User: How can an antibody grip a site that mixes exposed hydrophobic side chains with loops bearing both positive and negative charges? The target is a DUF3088 family protein from Bacteroidota.

Target: MALKATIHKDRLFLLNPNFKDERLGAESQFYFCPFNAMLEGVLHYYPELKDKLDITYVDFPRPRKPIIHFLGEENQGTPVLVLPSGQEHSTQLPVQQYRENRFIHGSEGIAAYLAEKYGIALIHP

Starting Fv: VH: QVQLQQSGAELVKPGASVKISCKASGVINNQSFMNWVKQRPGKGLEWIGQILEYFGTTNYNGKFKGKATLTADKSSSTAYMQLSSLSSEDSAVYFCARTNGNLYSYVMVYWGQGTSVTVSS VL: DIQMTQTTSSLSASLGDRVTISCRASQDIKNYLNWYQQKPDGTVKLLIYYAKYLHSGVPSRFSGSGSGTDYSLTISNLEQEDIATYFCQQDFGLTYTFGGGTKLEIK

Structure prediction before any mutation:
């Protein structure tokens, strides 16, 4: 019987930059994801968040096993934040659920959650 | 978890333009693409293009460049497709189809009900 | 553009049958292949993504297989509600393309 990991801090999954995308050809250039870069910028502006979050980096290709562990195969996209058990949040946040785990996909929703919980500035509309 | 509601059927004259809409509701994120797909009677599905609504960036099927223009209004979660210089070949049902940002980025997970466009002389 | 071919445009089968629908790409698409169902009323839904993964809420009698240029959708234990047209679609290239569709009818 494998024990399920209980998370006590918000867990943020980010994508490593400088990846190749096989859809763009075998000699494709290196890329970065702009949505992951937005959250890297947030972490740069508010470095105190790094002590408050469990941050895990994944590589571009699937399977992204660290994410699958919490969210299953359909929810491997980044950036994604997995909430701790029992975490309260406003109903306006785009929180989704997979089994016992609640999560937010996407840089805007994650930034809104971080502002609500940790008091950083809001993303400018 | 996402629902797509398209605007109603259009009856238009040749040479005119039409603009159809697709409103998304539910749990939406800024990494979703809205796609548009054409289906003529008795024919299969043709991908027209996609828009990444957050940045307004588009990618078109070359067959539809100059015919279709994709735009979006982030504040209302609504995407638009304008078809110009209409001819009988443009008579079709048009679907919007949205990625959810969680899957392999480009999979069209959510589909609208379709909008019928009829071009009659 | 990458061409997607479904050589069987129409297929008749009996309830309970196992049905396989084929799809061929004009080049290796690295499993970036999706299957869609269009019901007679025109509604479209995703069945299979990345060649073999079943979309949430889709009955387990649907399965996908293949690699490279050759892909298949299998429906086991065919049911009345499976009357539909089935499309493959590749999202490997910059221009997405669909197969011509396979209309499935129940004898």
């Amino acid at each position: 019987m494998a024990l399920k990991a209980t998370i006590h801090k918000d867990r943020l999954f980010l994508l490593n930059p400088n990846f190749k995308d096989e859809r763009l050809g075998a000699e494709s250039q290196f890329y970065f994801c702009p949505f992951n870069a937005m959250l890297e910028g947030v972490l740069h502006y508010y470095p105190e968040l790094k002590d408050k979050l469990d941050i895990t980096y994944v590589d571009f290709p699937r399977p992204r096993k660290p994410i699958i562990h919490f969210l299953g195969e359909e929810n491997q996209g980044t950036p994604v934040l997995v909430l701790p058990s029992g975490q309260e949040h406003s109903t306006q946040l785009p929180v989704q659920q997979y089994r016992e785990n609640r999560f937010i996909h996407g840089s805007e929703g994650i930034a809104a959650y971080l502002a609500e919980k940790y008091g950083i500035a809001l993303i400018h509309p | 978890q996402v629902q797509l509601q398209q605007s109603g059927a259009e009856l238009v004259k040749p040479g005119a333009s039409v603009k159809i809409s697709c409103k998304a509701s539910g749990v939406i994120n800024n990494q979703s693409f809205m796609n548009w797909v054409k289906q003529r009677p008795g024919k299969g599905l043709e991908w027209i293009g996609q828009i990444l609504e957050y940045f307004g960036t588009t990618n078109y099927n070359g067959k539809f460049k100059g015919k279709a223009t994709l735009t979006a209004d982030k504040s209302s979660s609504t995407a638009y497709m304008q078809l110009s210089s209409l001819s009988s070949e443009d008579s079709a049902v048009y679907f919007c189809a949205r990625t959810n940002g969680n899957l392999y980025s480009y999979v069209m997970v959510y589909w609208g009900q379709g909008t019928s466009v009829t071009v009659s002389s | 553009d990458i061409q997607m071919t479904q050589t069987t445009s129409s297929l008749s089968a009996s309830l309970g049958d196992r049905v396989t629908i084929s799809c061929r790409a004009s080049q290796d698409i690295k499993n970036y292949l999706n299957w869609y169902q269009q019901k007679p009323d025109g509604t479209v839904k995703l069945l299979i993504y990345y060649a073999k993964y079943l979309h949430s809420g889709v009955p387990s009698r649907f399965s996908g297989s293949g690699s490279g240029t050759d892909y298949s959708l299998t429906i086991s234990n065919l049911e009345q509600e499976d009357i539909a047209t089935y499309f493959c679609q590749q999202d490997f290239g910059l221009t997405y393309t669909f197969g011509g569709g396979t209309k499935l009818e129940i004898k």

Model: It has to cover the nonpolar patches while giving buried polar groups partners to replace water. All structures and binding effects here are computed, and no binder has been made or tested. Numbering is sequential along each chain; binder residues carry VH or VL, and the others are the target's. Each candidate is compared with the template, the best design so far.

User: One candidate has tyrosine in place of VH Phe55, which packs against Pro34 and Phe35, plus alanine in place of VH Gly101 and tryptophan in place of VH Leu103, both CDR-H3 positions without steady contacts. What happens to the interaction?

Model: It is predicted to loosen greatly. No reliable pose emerges, so the cause is unclear.

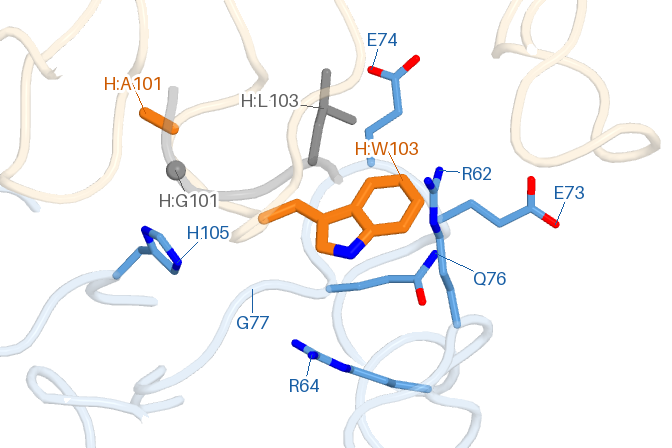
Tryptophan at VH 103 and alanine at VH 101 near Arg62, Glu74 and His105, with old side chains gray, new ones orange and target residues blue. Each close-up shows one of several predicted models, with close polar atoms joined by dashes; the text follows the consensus of the predictions, so the two can differ.

User: Take arginine in place of VH Tyr54, which touches Phe35, Met38 and Glu108, and tryptophan in place of VH Tyr104, which lies against Arg62. True or false: binding weakens.

Model: True, and by a wide predicted margin. The tryptophan still meets Arg62, while the arginine forms a salt bridge with Glu108 but leaves Met38. An ion pair may be poor compensation for aromatic packing here.

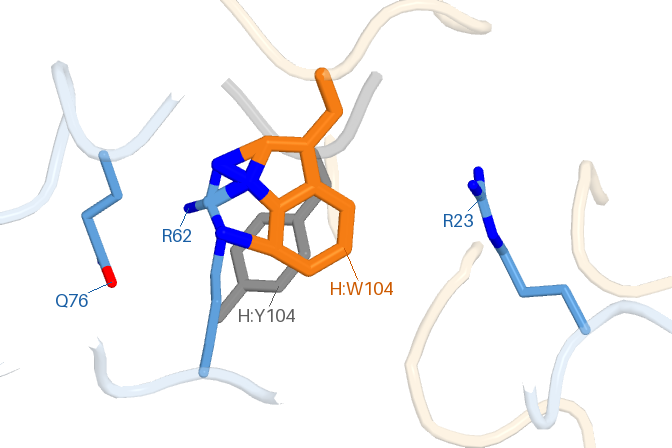
Tryptophan at VH 104 with Arg23, Arg62 and Gln76.

User: VH Gln31 touches Phe35 and Gly106 and hydrogen-bonds to the Thr78 and Ser107 backbones; VL His55 hydrogen-bonds to Glu74. Do tryptophan in place of VH Gln31, valine in place of VH Phe55 and tyrosine in place of VL His55 improve or spoil binding?

Model: They are predicted to spoil it badly. The placement is uncertain, though a bulky indole and a shortened side chain could both disturb the fit around Phe35.

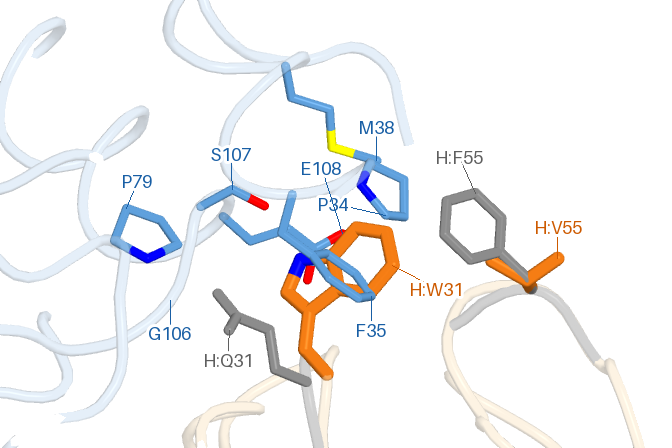
Tryptophan at VH 31 and valine at VH 55, overlaid on the earlier pose near Pro34 and Phe35.

User: VH Tyr104 rests on Arg62, VH Tyr106 on Arg23 and VL Tyr49 on Glu74. Do arginine, asparagine and valine in their respective places make the binder less effective?

Model: Yes, far less, by prediction. The arginine reaches Phe60 and the Arg23 backbone but brings positive charge beside Arg62. The asparagine has no stable contact, and the valine only grazes Glu74. Repulsion and lost packing probably both contribute.

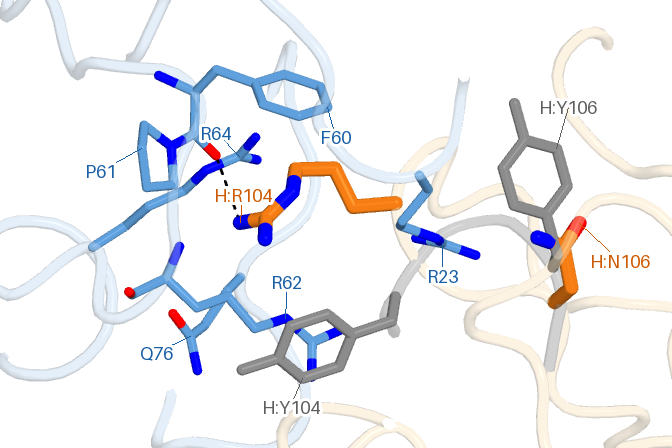
Arginine at VH 104 and asparagine at VH 106 with Arg23, Phe60 and Arg62.

User: Up, down or flat for lysine in place of VH Asn29, which contacts His105, with arginine in place of VH Tyr104, beside Arg62?

Model: Sharply down in the prediction. There is no trustworthy pose, but repulsion from Arg62 is again plausible.

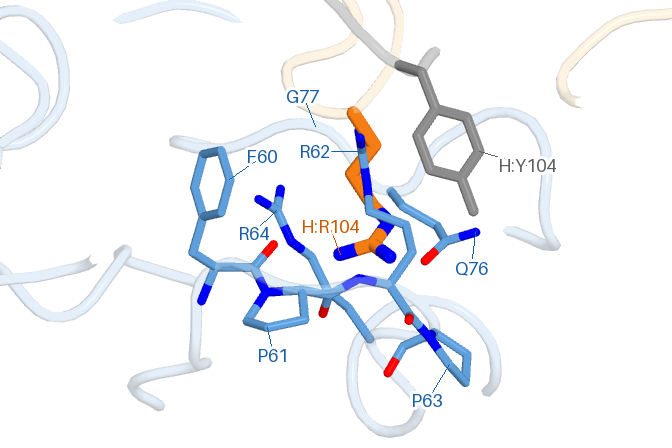
Arginine at VH 104, overlaid on the earlier pose near Phe60, Arg62 and Arg64.

User: VL Tyr49 and VL His55 contact Glu74, which VL Leu54 only brushes. What do arginine in place of VL Tyr49, isoleucine in place of VL Leu54 and tyrosine in place of VL His55 do?

Model: The modelled interaction loosens greatly. The binder finds no dependable position, leaving no contacts to explain why.

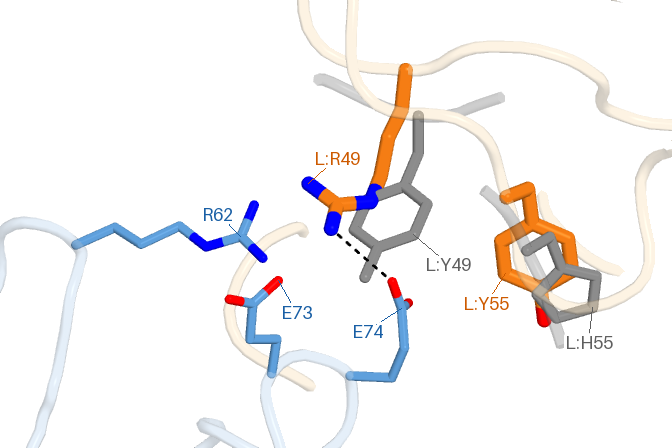
Arginine at VL 49 and tyrosine at VL 55 near Arg62, Glu73 and Glu74.

User: Take glutamate in place of VH Gln31, by Phe35 and the Thr78 and Ser107 backbones, and lysine in place of VL His55, by Glu74. True or false: binding weakens.

Model: False, predicted binding strengthens, and this becomes the template. The glutamate keeps Phe35 but gives up the backbone hydrogen bonds. The lysine forms a salt bridge with Glu74, and VL Ser56 adds a hydrogen bond to it. Better pairing of that carboxylate may help, although neither replacement appears alone.

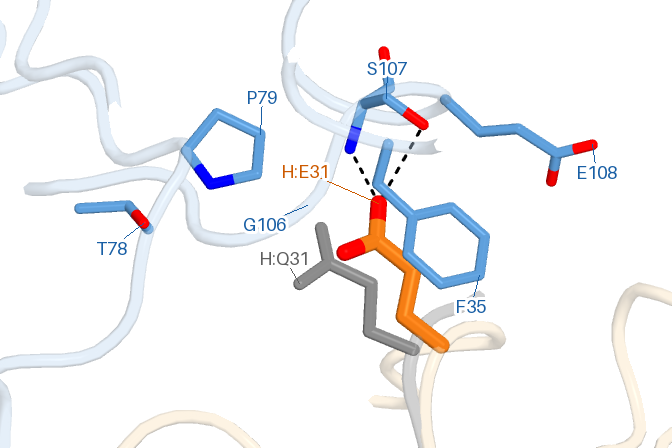
Glutamate at VH 31 with Phe35, Thr78 and Ser107.

User: Does binding improve or suffer with aspartate in place of VH Gly101, which skims Gly77 and His105, and phenylalanine in place of VH Tyr104, against Arg62?

Model: Neither, the prediction suggests, so the template stays. The aspartate hydrogen-bonds to His105 and the phenylalanine keeps Arg62. The new bond may merely repay the cost of stripping water from a carboxylate.

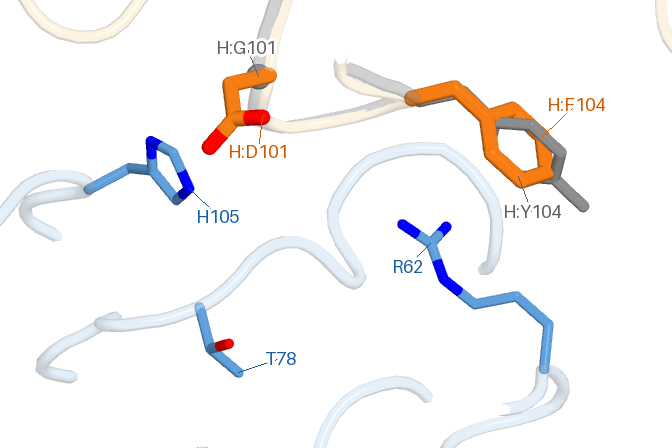
Aspartate at VH 101 and phenylalanine at VH 104 with Arg62 and His105.

User: VH Asn102 hydrogen-bonds to Asn75, Gln96 and His105; VH Leu103 now contacts Glu74 and Arg62; VH Tyr104 also meets Arg62. Do leucine, isoleucine and glycine in their respective places make the binder less effective?

Model: No, it is predicted to be more effective, and all three enter the template. The leucine packs against Asn75, Phe103 and His105, keeps backbone bonds to Gln76 and Gly77, and adds one to Arg62. The isoleucine holds Glu74 and Arg62, while the glycine hardly reaches Arg62. Nonpolar packing and a more flexible loop may work together.

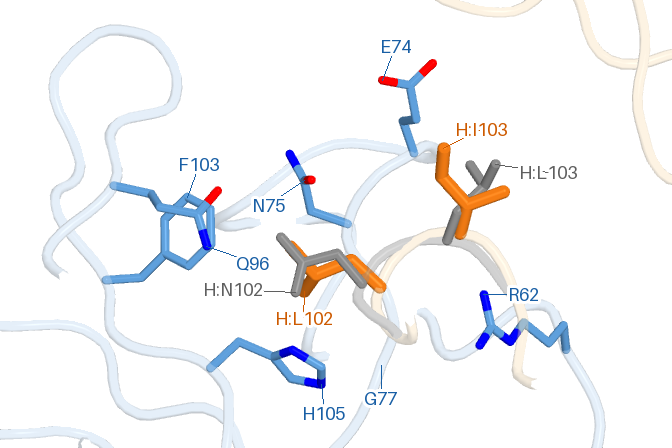
Leucine at VH 102 and isoleucine at VH 103 with Glu74, Asn75, Phe103 and His105.

User: VH Glu31 touches Phe35 and Gly106, VH Gly101 makes only glancing contacts, and VH Ile103 meets Arg62 and Glu74. Up, down or flat for asparagine, serine and tyrosine in their respective places?

Model: Far down, as computed, without a credible pose. The earlier tryptophan at VH 103 also accompanied a large loss, hinting that big rings fit poorly there.

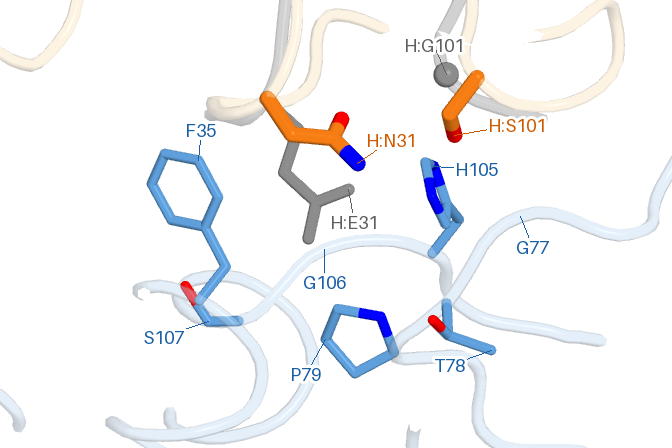
Asparagine at VH 31 and serine at VH 101, overlaid on the earlier pose near Phe35, Gly77 and His105.

User: VH Gly104 grazes Arg62, VH Tyr106 lies against Arg23, and VL Tyr32 contacts Arg23 and hydrogen-bonds to Glu22. What do serine, phenylalanine and glycine in their respective places do?

Model: They loosen the predicted interaction. The serine adds little and the phenylalanine keeps Arg23, but the glycine loses Glu22 and most contact with Arg23. VH Leu102 also loses its Arg62 bond. The missing VL ring is the likeliest cause.

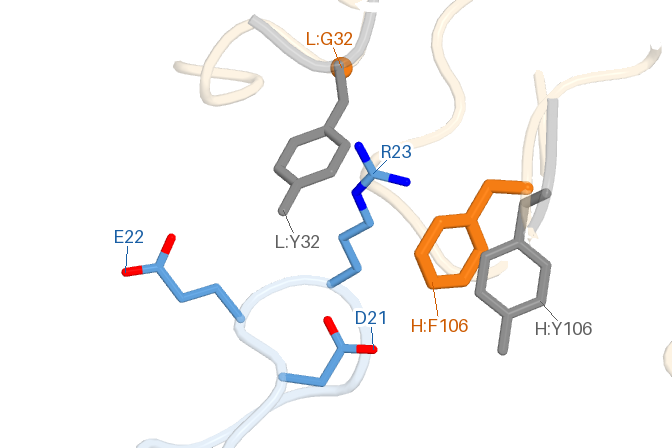
Phenylalanine at VH 106 and glycine at VL 32 with Glu22 and Arg23.

User: Take glutamine in place of VH Glu31, against Phe35 and Gly106, and asparagine in place of VL Lys30, which scarcely reaches Glu22. True or false: binding weakens.

Model: True, the predicted loss is large. The asparagine stays peripheral. The glutamine regains the Thr78 and Ser107 backbone bonds, but VH Leu102 loses Arg62, Asn75 and Gln76. Those regained bonds may come at the expense of CDR-H3's fit.

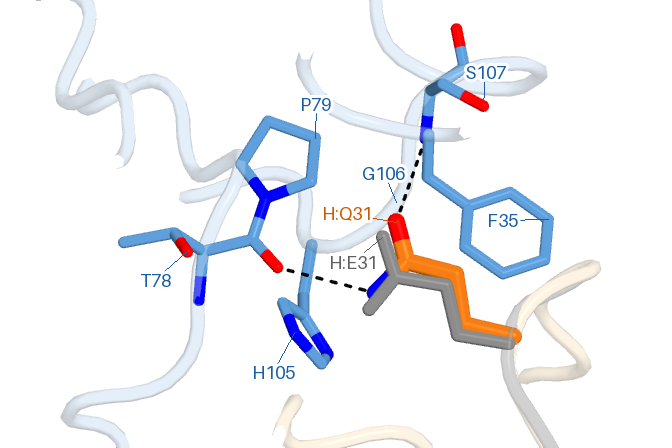
Glutamine at VH 31 with Phe35, Thr78 and Ser107.

User: Does binding improve or suffer with isoleucine in place of VH Asn30, now only brushing Glu108, and arginine in place of VL Tyr53, only brushing Glu73?

Model: It is expected to suffer. Neither new side chain makes firm contact, and the salt bridge between VH Lys74 and Glu108 disappears, which may explain the decline.

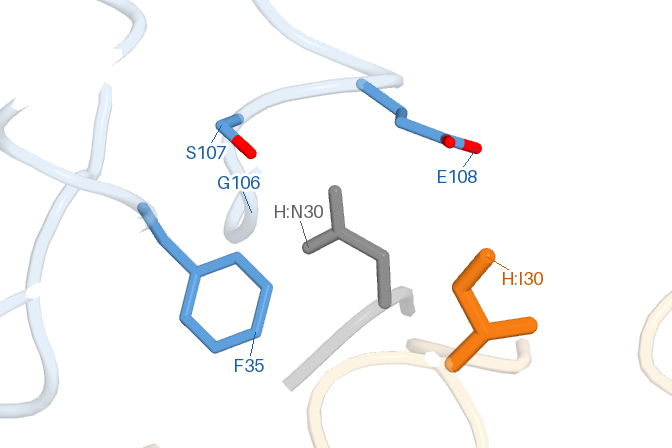
Isoleucine at VH 30 near Phe35, Ser107 and Glu108.

User: VH Asn29 hydrogen-bonds to His105, VH Leu102 packs against Asn75, Phe103 and His105, and VL Phe92 covers Glu22 and Arg23. Do phenylalanine, asparagine and tyrosine in their respective places make the binder less effective?

Model: Yes, much less in the model. The tyrosine keeps the same partners, but the phenylalanine trades the hydrogen bond for packing on Gln96 and His105, and the asparagine loses Phe103. That fits a preference for leucine at VH 102 without isolating it.

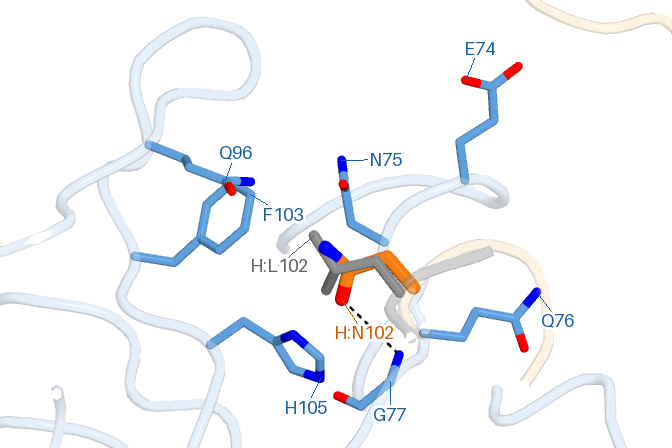
Asparagine at VH 102 with Asn75, Phe103 and His105.

User: VH Ile103 meets Arg62 and Glu74, while VL Lys30 skims Glu22 and VL Tyr49 skims Glu73 and Glu74. Up, down or flat for methionine, arginine and isoleucine in their respective places?

Model: Steeply down, by prediction. The pose shifts, with the methionine against Leu15 and Cys33. The arginine pairs with Glu22 and the isoleucine packs on Glu73 and Glu74, but VH Tyr54 leaves Met38, VH Lys74 leaves Glu108 and VH Leu102 loses its Arg62 bond. These losses probably outweigh the gains.

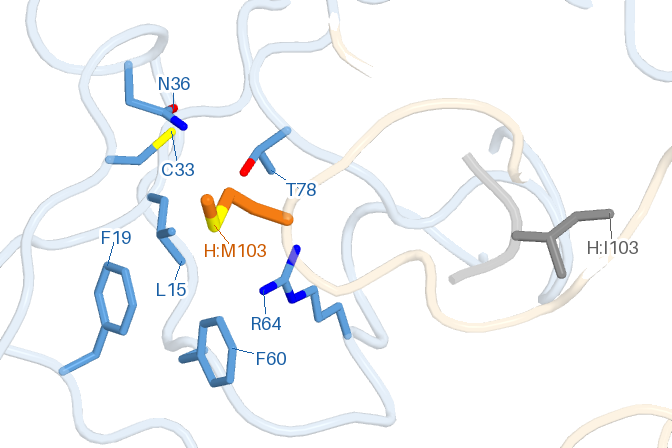
Methionine at VH 103 near Leu15, Cys33 and Arg64, with the old binder overlaid on the new pose.

User: Which design is best overall?

Model: The template carrying VH Glu31, VH Leu102, VH Ile103, VH Gly104 and VL Lys55. It is predicted to bind far better than the start, with a confidently modelled interface.

Final Fv: VH: QVQLQQSGAELVKPGASVKISCKASGVINNESFMNWVKQRPGKGLEWIGQILEYFGTTNYNGKFKGKATLTADKSSSTAYMQLSSLSSEDSAVYFCARTNGLIGSYVMVYWGQGTSVTVSS VL: DIQMTQTTSSLSASLGDRVTISCRASQDIKNYLNWYQQKPDGTVKLLIYYAKYLKSGVPSRFSGSGSGTDYSLTISNLEQEDIATYFCQQDFGLTYTFGGGTKLEIK

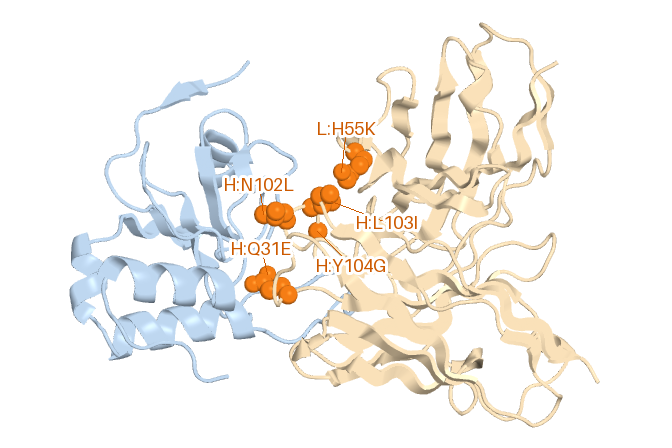
The final complex, with the target pale blue, the binder pale orange and side chains changed from the start as orange spheres.

User: What does this target want from a binder?

Model: The predictions favor aromatic rings at VH 54 and 55 over Pro34, Phe35 and Met38, with glutamate at VH 31 alongside. In CDR-H3 they favor leucine at VH 102 against Phe103 and His105, followed by isoleucine and glycine, with the backbone bonding to Arg62, Gln76 and Gly77. Rings at VH 106, VL 32 and VL 92 cover the Glu22–Arg23 loop, while lysines at VL 55 and VH 74 pair with Glu74 and Glu108, respectively.

They disfavor positive charge beside Arg62, large rings at VH 103, removing the aromatic cover, and new polar bonds that displace existing packing. Because the replacements come in groups, each single-position preference remains an inference.